# Side-chain substitutions in a minibinder against a HEAT repeat protein

The target was a HEAT repeat domain-containing protein from Candidatus Yanofskybacteria. Its binding site was a mostly helical surface on which aliphatic and aromatic side chains lay among charged and polar ones.

Target sequence: MTTPERISQKSKIGNEIPLTDRNLIQSELIKEFCRIMEISDPQEMQVCAIDWIGKYADNIDQLDTHLTKEYLRLVESGASQELRLNALKKIQNQLAELDKLYG

Starting binder, 79 residues: NEEEEEEEKERKIKELKKEIYSAAKEISSKISSGSLSSSEIEEEINSVYSRLKRKIKRKGLERVLFFLRLVRAILFFML

A model of the two together, with the target as the first chain:
Amino acid sequence: MTTPERISQKSKIGNEIPLTDRNLIQSELIKEFCRIMEISDPQEMQVCAIDWIGKYADNIDQLDTHLTKEYLRLVESGASQELRLNALKKIQNQLAELDKLYG
Amino acid sequence: NEEEEEEEKERKIKELKKEIYSAAKEISSKISSGSLSSSEIEEEINSVYSRLKRKIKRKGLERVLFFLRLVRAILFFML
Repeated sequence: MTTPERISQKSKIGNEIPLTDRNLIQSELIKEFCRIMEISDPQEMQVCAIDWIGKYADNIDQLDTHLTKEYLRLVESGASQELRLNALKKIQNQLAELDKLYG
Repeated sequence: NEEEEEEEKERKIKELKKEIYSAAKEISSKISSGSLSSSEIEEEINSVYSRLKRKIKRKGLERVLFFLRLVRAILFFML
């Protein structure tokens, strides 16, 4: 019988949220974004950025987090490159912590 | 029924995202052509953003606003 055994086998903390799938999507989206922003050829960067938007449009809502919103606020306000990179690094650190937890 | 309403909402969201993506492609093309100043392109980005934001709010599909905001920021970054 599967139902009682499934419940008994899955009573650990982490079973409530499929964080591994979410981490992989967020990690891929952020990693690719950072790679694109480091492309030195402006035309190549532009093509990759537009392609990234189109390819991942359905998944981009998963970036709607506090840290991502702070990054967007800094970009929108014309913040210095140093401030923008610091905010992006906070996002990358959070993803790295999630990777350690589930990696 | 509720399931059909949610499916239609998701379809409308995908259609709006395609519209946003198409606008991003059009503006990106103008950036690469070099025919307009950065100021003129910035005005176009903000105009398209305002129009699409109003459309999203009128349709009650606020979930799409994050995507629109993200695309706007990326286009500004290209400038």

In the starting model, binder helix 1 ran along target Q46, I50, I53, G54 and A57. Binder helix 3 covered a broader surface that included target F33, M37, W52, I60, L63, L72 and E76. Each mutant was built on the best design up to that point, called the current lead, and compared with it. All structures and binding outcomes were computed, and none was checked by experiment.

## 1. R69N

Binder R69, on helix 3, rested against target L72 and formed a salt bridge with target E76. With R69N present, the binder's hold was predicted to loosen greatly.

The mutant could not be placed reliably on the target, so no new contacts could be read. Asparagine is short and neutral, and probably replaced neither the charge of arginine nor its reach. The starting design remained the current lead.

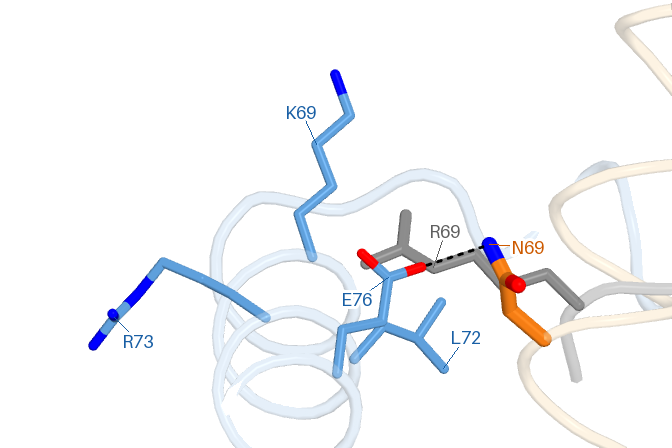
R69N near target K69, L72, R73 and E76, with the old side chain gray, the new one orange and target residues blue. Throughout, dashed lines are the polar contacts of just the one model drawn; a bond that most other predictions lack is treated as absent in the text.

## 2. K30E

Binder K30, on helix 1, had no lasting contact with the target. When K30E was computed against the current lead, the outcome was positive for binding, and the substitution was carried forward.

E30 did not engage the target either, although binder F77 gained a contact with target Y71. Reversing the charge may have altered the binder's overall electrostatics or helix stability, but the contacts offered no direct explanation.

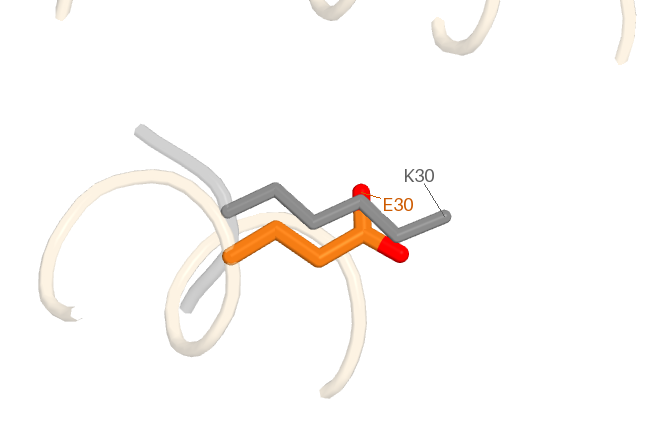
K30E, with no target residue near enough to be drawn.

## 3. F76L

Binder F76 lay on helix 3 without a consistent partner on the target. The F76L mutant, set against the current lead, was a stronger predicted binder and took its place.

L76 also lacked a stable contact. Its neighbor F77 moved from target Y71 to V75, and binder F66 lost contact with target T68. The smaller side chain may have let helix 3 settle differently, in which case the benefit was indirect.

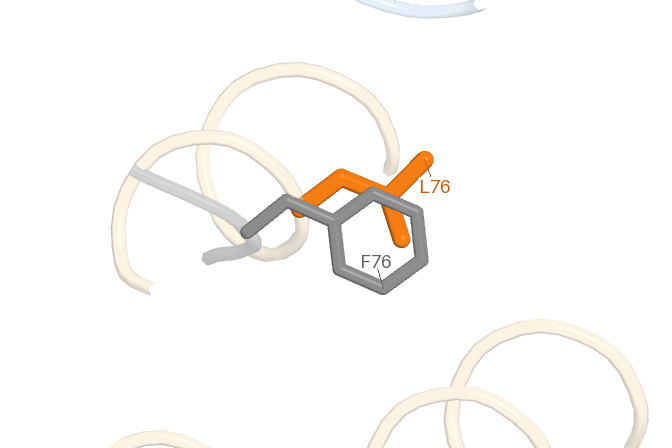
F76L, with no target residue within drawing distance.

## 4. R69D

In the current lead, binder R69 lay against target L72 and E76, pairing with the charge of E76 while sitting near the like charge of target R73. With R69D included, the binder was expected to underperform the lead by a wide margin.

D69 made no lasting contact. Binder K25 also left target I50, and a new salt bridge between binder K17 and target D61 did not compensate. Since neutral asparagine had also fared badly, the loss of a long, positive side chain was a likelier cause than repulsion alone. R69 was retained.

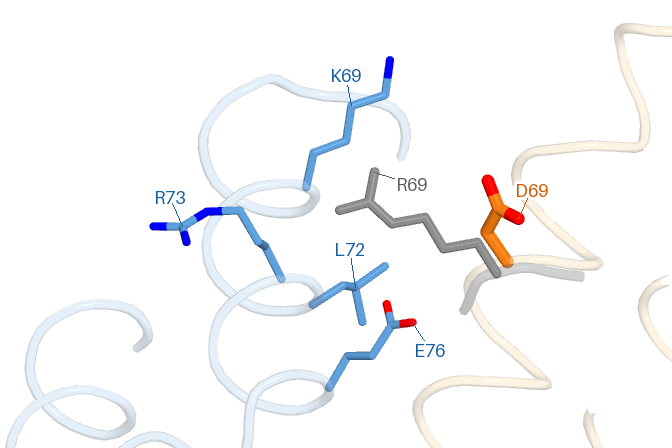
R69D with target K69, L72, R73 and E76.

## 5. L68A+L70V

On binder helix 3, L68 had no regular target contact, whereas L70 sat among target F33, W52, I60, L63 and L72. The sequence containing L68A+L70V was predicted to bind more tightly and became the current lead.

V70 kept target W52, I60 and L63. Binder Y21 gained a hydrogen bond to the backbone of target I50, and binder F66 reached target D61 and K69. Binder R63, R69 and F77 lost contacts with target D61, L72 and R84, respectively. A smaller residue at position 70 may have allowed closer seating, but neither substitution was tested alone.

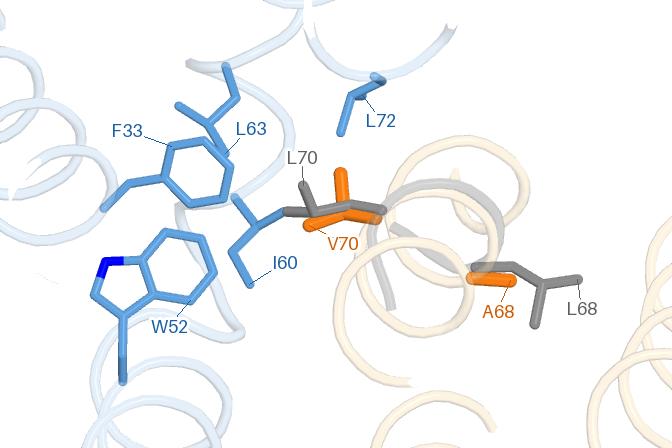
L68A+L70V with target F33, W52, I60, L63 and L72.

## 6. S29L+F66E

Binder S29, on helix 1, only grazed target Q46, while F66, on helix 3, lay against target I60, D61, L63, D64, K69 and L72. S29L+F66E left the modelled hold far looser, and the pair was dropped.

L29 had no stable contact, and E66 merely brushed target I60, D61 and T65. Binder K17 and R63 gained salt bridges with target D61, but these did not offset the loss. The likely cause was the exchange of a broad nonpolar ring for a carboxylate near acidic residues, although S29L may have contributed.

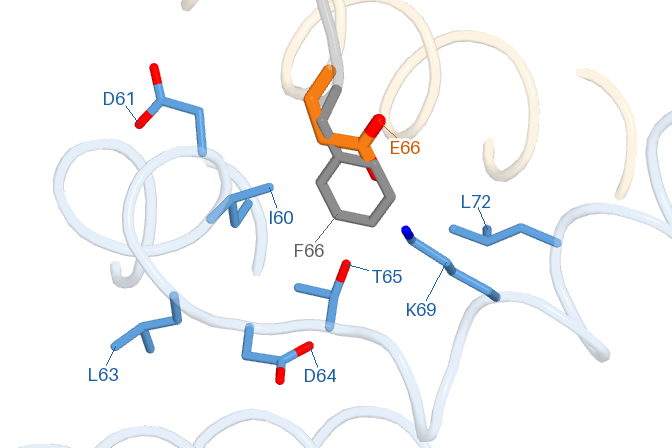
F66E with target I60, D61, L63, D64, T65, K69 and L72.

## 7. K17M+S32Y

On binder helix 1, K17 hydrogen-bonded to the backbone of target A57, and S32 lightly touched target Q46. With K17M+S32Y present, the binder's grip was predicted to stay about the same, so the current lead stood.

M17 exchanged the hydrogen bond for nonpolar contact with A57. Y32 lay against target P42 and Q46 and hydrogen-bonded to the P42 backbone, while binder Y21 lost its hydrogen bond to target I50. These gains and losses may have cancelled.

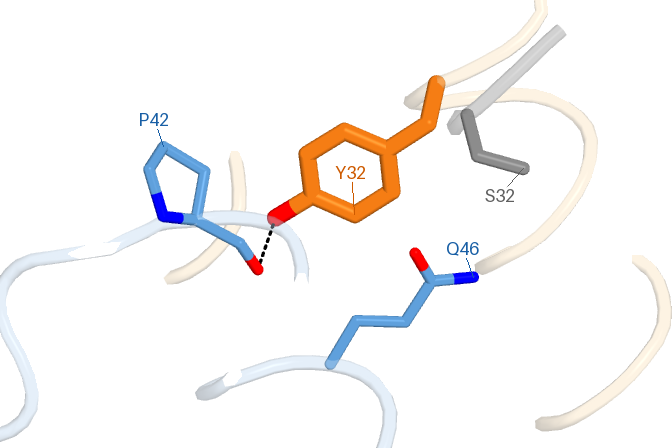
S32Y with target P42 and Q46.

## 8. F77L

Binder F77, near the end of helix 3, contacted target M37, M45 and V75. The computed comparison of F77L with the current lead was flat for binding, and the substitution was not adopted.

L77 kept target V75 and reached target R84 in place of the methionines, while binder A73 settled against V75. An aromatic ring thus seemed dispensable here when another hydrophobic side chain replaced it.

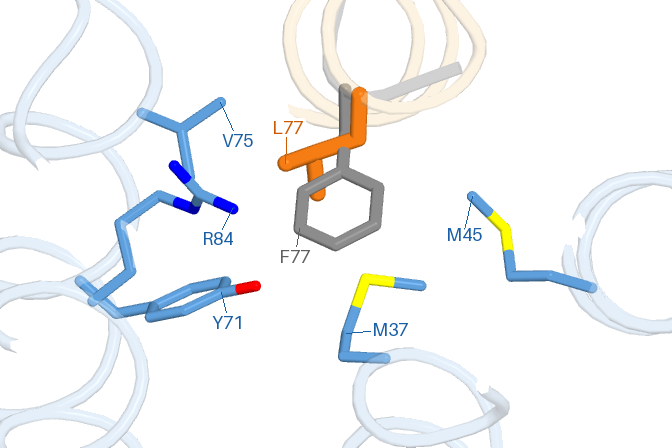
F77L with target M37, M45, Y71, V75 and R84.

## 9. K17R

Binder K17 donated a hydrogen bond to the backbone of A57, in a target loop. The K17R mutant was predicted to be equivalent to the current lead and did not replace it.

R17 preserved that bond and added packing and a salt bridge with target D58. However, binder Y21 lost its hydrogen bond to target I50, and binder F66 lost target D61 and K69. These losses, or the cost of removing water from charged groups, may have absorbed any benefit.

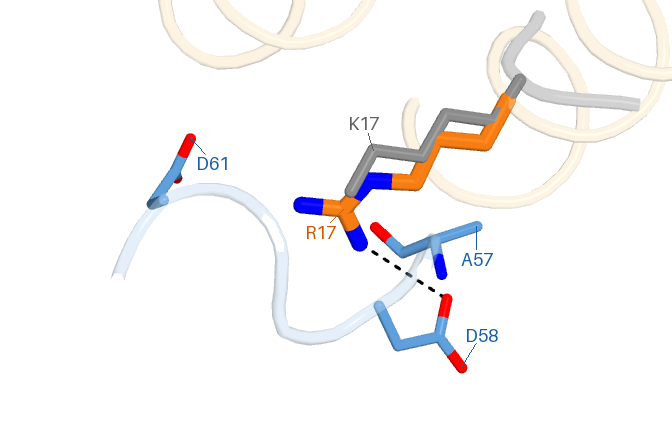
K17R with target A57, D58 and D61.

## 10. K25M+F66D

Binder K25, on helix 1, leaned on target I50, and F66 covered the patch around target I60, L63 and L72. With K25M+F66D included, the binder was expected to fall far short of the current lead, which was kept.

M25 scarcely reached I50. D66 formed a salt bridge with target K69 but retained none of the ring's packing, and binder K14 lost its salt bridge with target D58. An ion pair apparently could not stand in for the buried ring, though the share due to K25M was not separated.

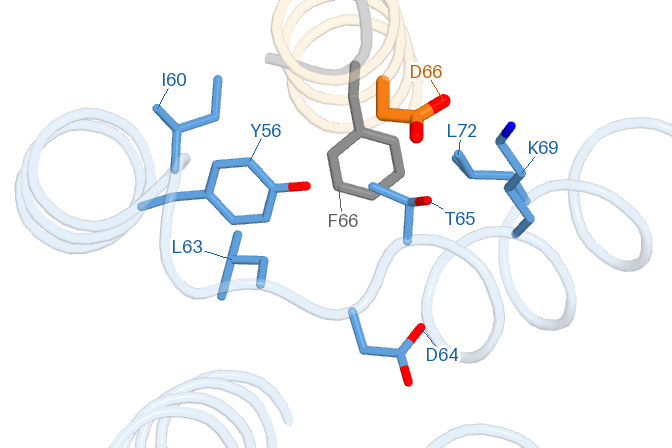
F66D with target Y56, I60, L63, D64, T65, K69 and L72.

## 11. Y21T+F66H

Binder Y21, on helix 1, lay across target I50, I53 and G54 and hydrogen-bonded to the I50 backbone. Binder F66 occupied its patch between target I60 and L72. The sequence containing Y21T+F66H bound far more loosely in the prediction and was set aside.

T21 touched only target I53, and H66 only target T65. Threonine lacks the reach of tyrosine, and histidine, although aromatic, is smaller and more polar than phenylalanine. Reduced packing at either position, or both, could have explained the result.

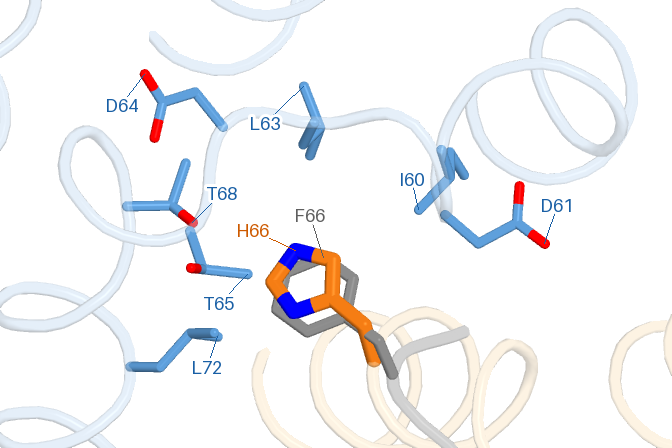
F66H with target I60, D61, L63, D64, T65, T68 and L72.

## 12. S29E

Binder S29 sat at the edge of the interface, in marginal contact with target Q46. S29E left the predicted hold much as it was and was not carried forward.

E29 likewise only skimmed Q46. The hydrogen bonds from binder Y21 and S28 to target I50 and Q46 disappeared, as did the salt bridge from binder K14 to target D58. This suggested that those polar links were not essential.

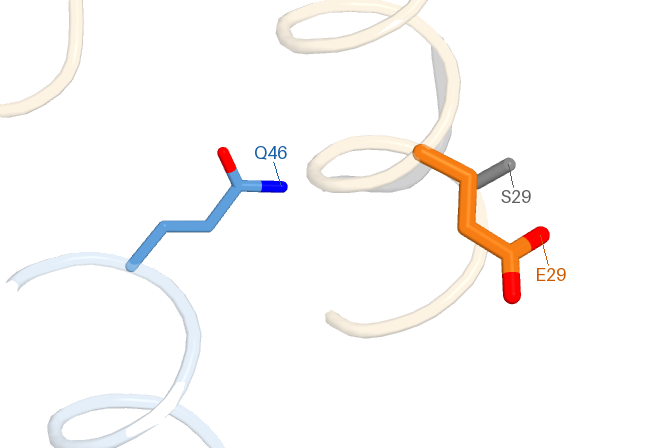
S29E with target Q46.

## 13. F66R+F67I

Binder F66 and F67 were adjacent rings on helix 3, the first on the patch around target L63 and L72, the second against target I53, A57 and I60. With F66R+F67I present, the hold was predicted to weaken sharply, and both phenylalanines were retained.

No dependable bound arrangement emerged. Placing a charge on a largely nonpolar patch while shrinking the neighboring side chain plausibly disrupted the hydrophobic face, but the individual effects could not be distinguished.

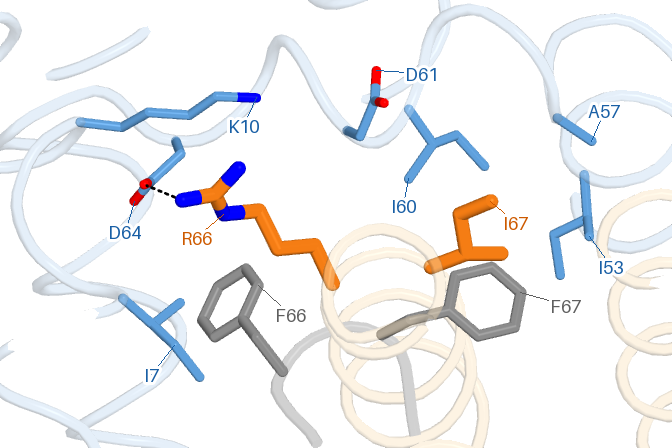
F66R+F67I with target residues including I53, A57, I60, D61 and D64.

## 14. A73L

Binder A73, on helix 3, made only glancing contact with target L72, V75 and E76. With A73L included, the binder was expected to perform far below the current lead, so alanine stayed.

L73 did pack against target L72 and V75. Meanwhile, binder F66 lost target D61 and K69, and binder Y21 lost its hydrogen bond. The same losses had been tolerated with K17R, so the contacts did not explain the result. One possibility was that leucine was too bulky where the helices approached closely.

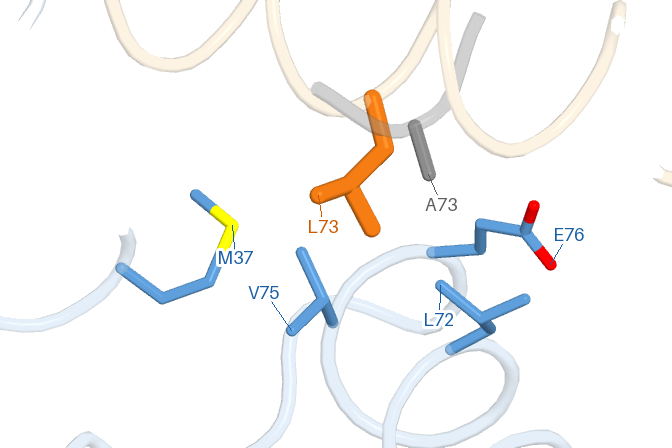
A73L with target M37, L72, V75 and E76.

## 15. A24L+S47A

Binder A24, on helix 1, just reached target I50, while S47, on helix 2, had no persistent target contact. The sequence containing A24L+S47A was predicted to bind about as tightly as the current lead and was not adopted.

L24 rested on target I50 and I53, but binder S28 lost its contact with I50 and a hydrogen bond to target Q46. The added bulk seemed to redistribute contact along helix 1 without net benefit.

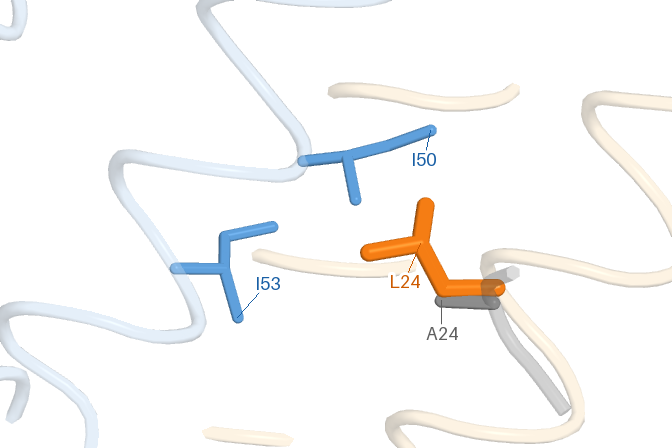
A24L with target I50 and I53.

## 16. K17Y+F66Q

Binder K17 bonded to the backbone of target A57, and F66 spanned target I60, L63, L72 and their charged neighbors. K17Y+F66Q left the computed hold much looser, and the current lead was unchanged.

Y17 lay against target I60, while Q66 kept only a faint contact with target L72. Binder F67 and V70 now met target Y56, suggesting a shifted pose. Because position 17 had tolerated other substitutions, polar glutamine at position 66 was the likelier cause, though it was not isolated.

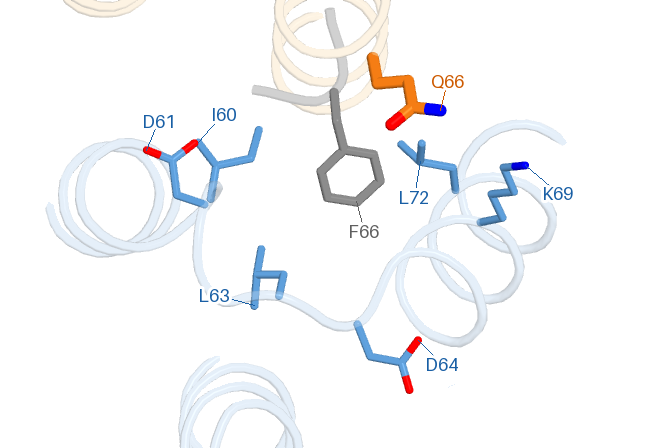
F66Q with target I60, D61, L63, D64, K69 and L72.

## 17. I74L

Binder I74, on helix 3, nestled against target F33, W52 and I53. The I74L mutant, set against the current lead, was an equivalent binder in the model, and isoleucine was kept.

L74 retained target W52 and I53 and exchanged F33 for M37, while binder F77 gained target R84. This hydrophobic surface appeared to accept either branching pattern in a side chain of the same size.

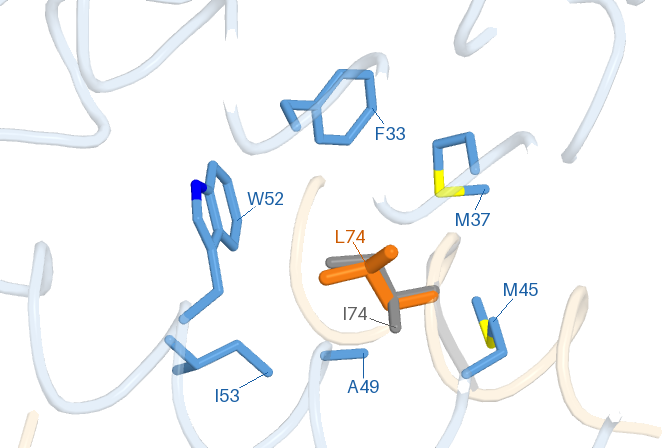
I74L with target F33, M37, M45, A49, W52 and I53.

## 18. L76I

In the current lead, binder L76 on helix 3 lightly brushed target E76. With L76I included, the binder was expected to track the lead closely, and the substitution was not taken up.

I76 made a similarly slight contact with target V75. The position was probably too peripheral to discriminate between the isomers.

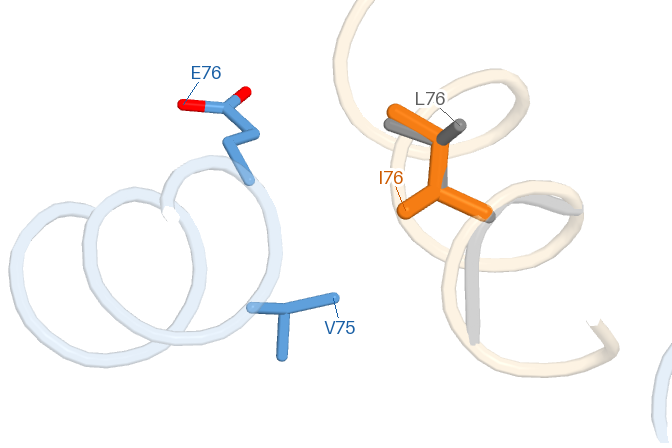
L76I with target V75 and E76.

## The resulting design and the target's preferences

The best design overall was the fifth mutant, which carried K30E+L68A+L70V+F76L. Its interface was modelled with confidence, and it was predicted to bind far better than the starting design.

Final sequence: NEEEEEEEKERKIKELKKEIYSAAKEISSEISSGSLSSSEIEEEINSVYSRLKRKIKRKGLERVLFFARVVRAILLFML

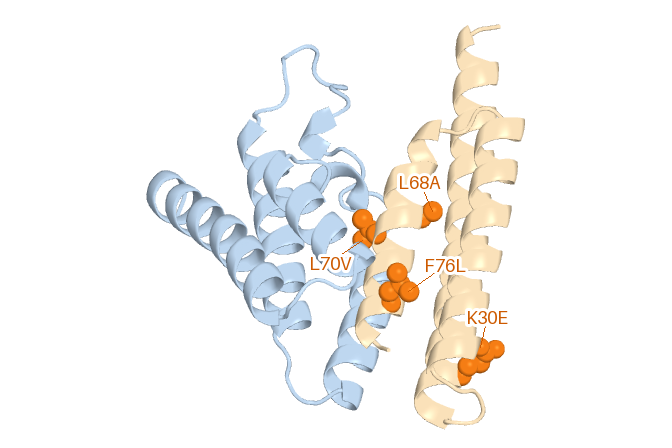
The final complex, with the target pale blue, the binder pale orange and side chains that differ from the start as orange spheres.

The predictions favored a hydrophobic face on binder helix 3, with phenylalanine at position 66 over target I60, L63 and L72. Every mutant with a polar or charged residue there fared far worse, although each carried another substitution too. They also favored the long, positive R69 opposite target E76, and small alanine over leucine at binder position 73. Binder F67, V70, V71 and I74 covered the surface around target W52, I53 and I60, while binder F77 and M78 extended the face toward target M45. Leucine served about equally well at binder positions 74 and 77.

On binder helix 1, the favored design kept Y21, K25 and S28 along target I50 and Q46, and extra contacts from positions 17, 24 and 32 brought no predicted gain in the mutants tested. The gains came instead with glutamate at binder position 30, leucine at 76, and the smaller pair A68 and V70. On these predictions, a binder for this target should keep its aromatic packing and R69, and avoid polar residues at position 66, short polar or acidic ones at 69, and added bulk at 73.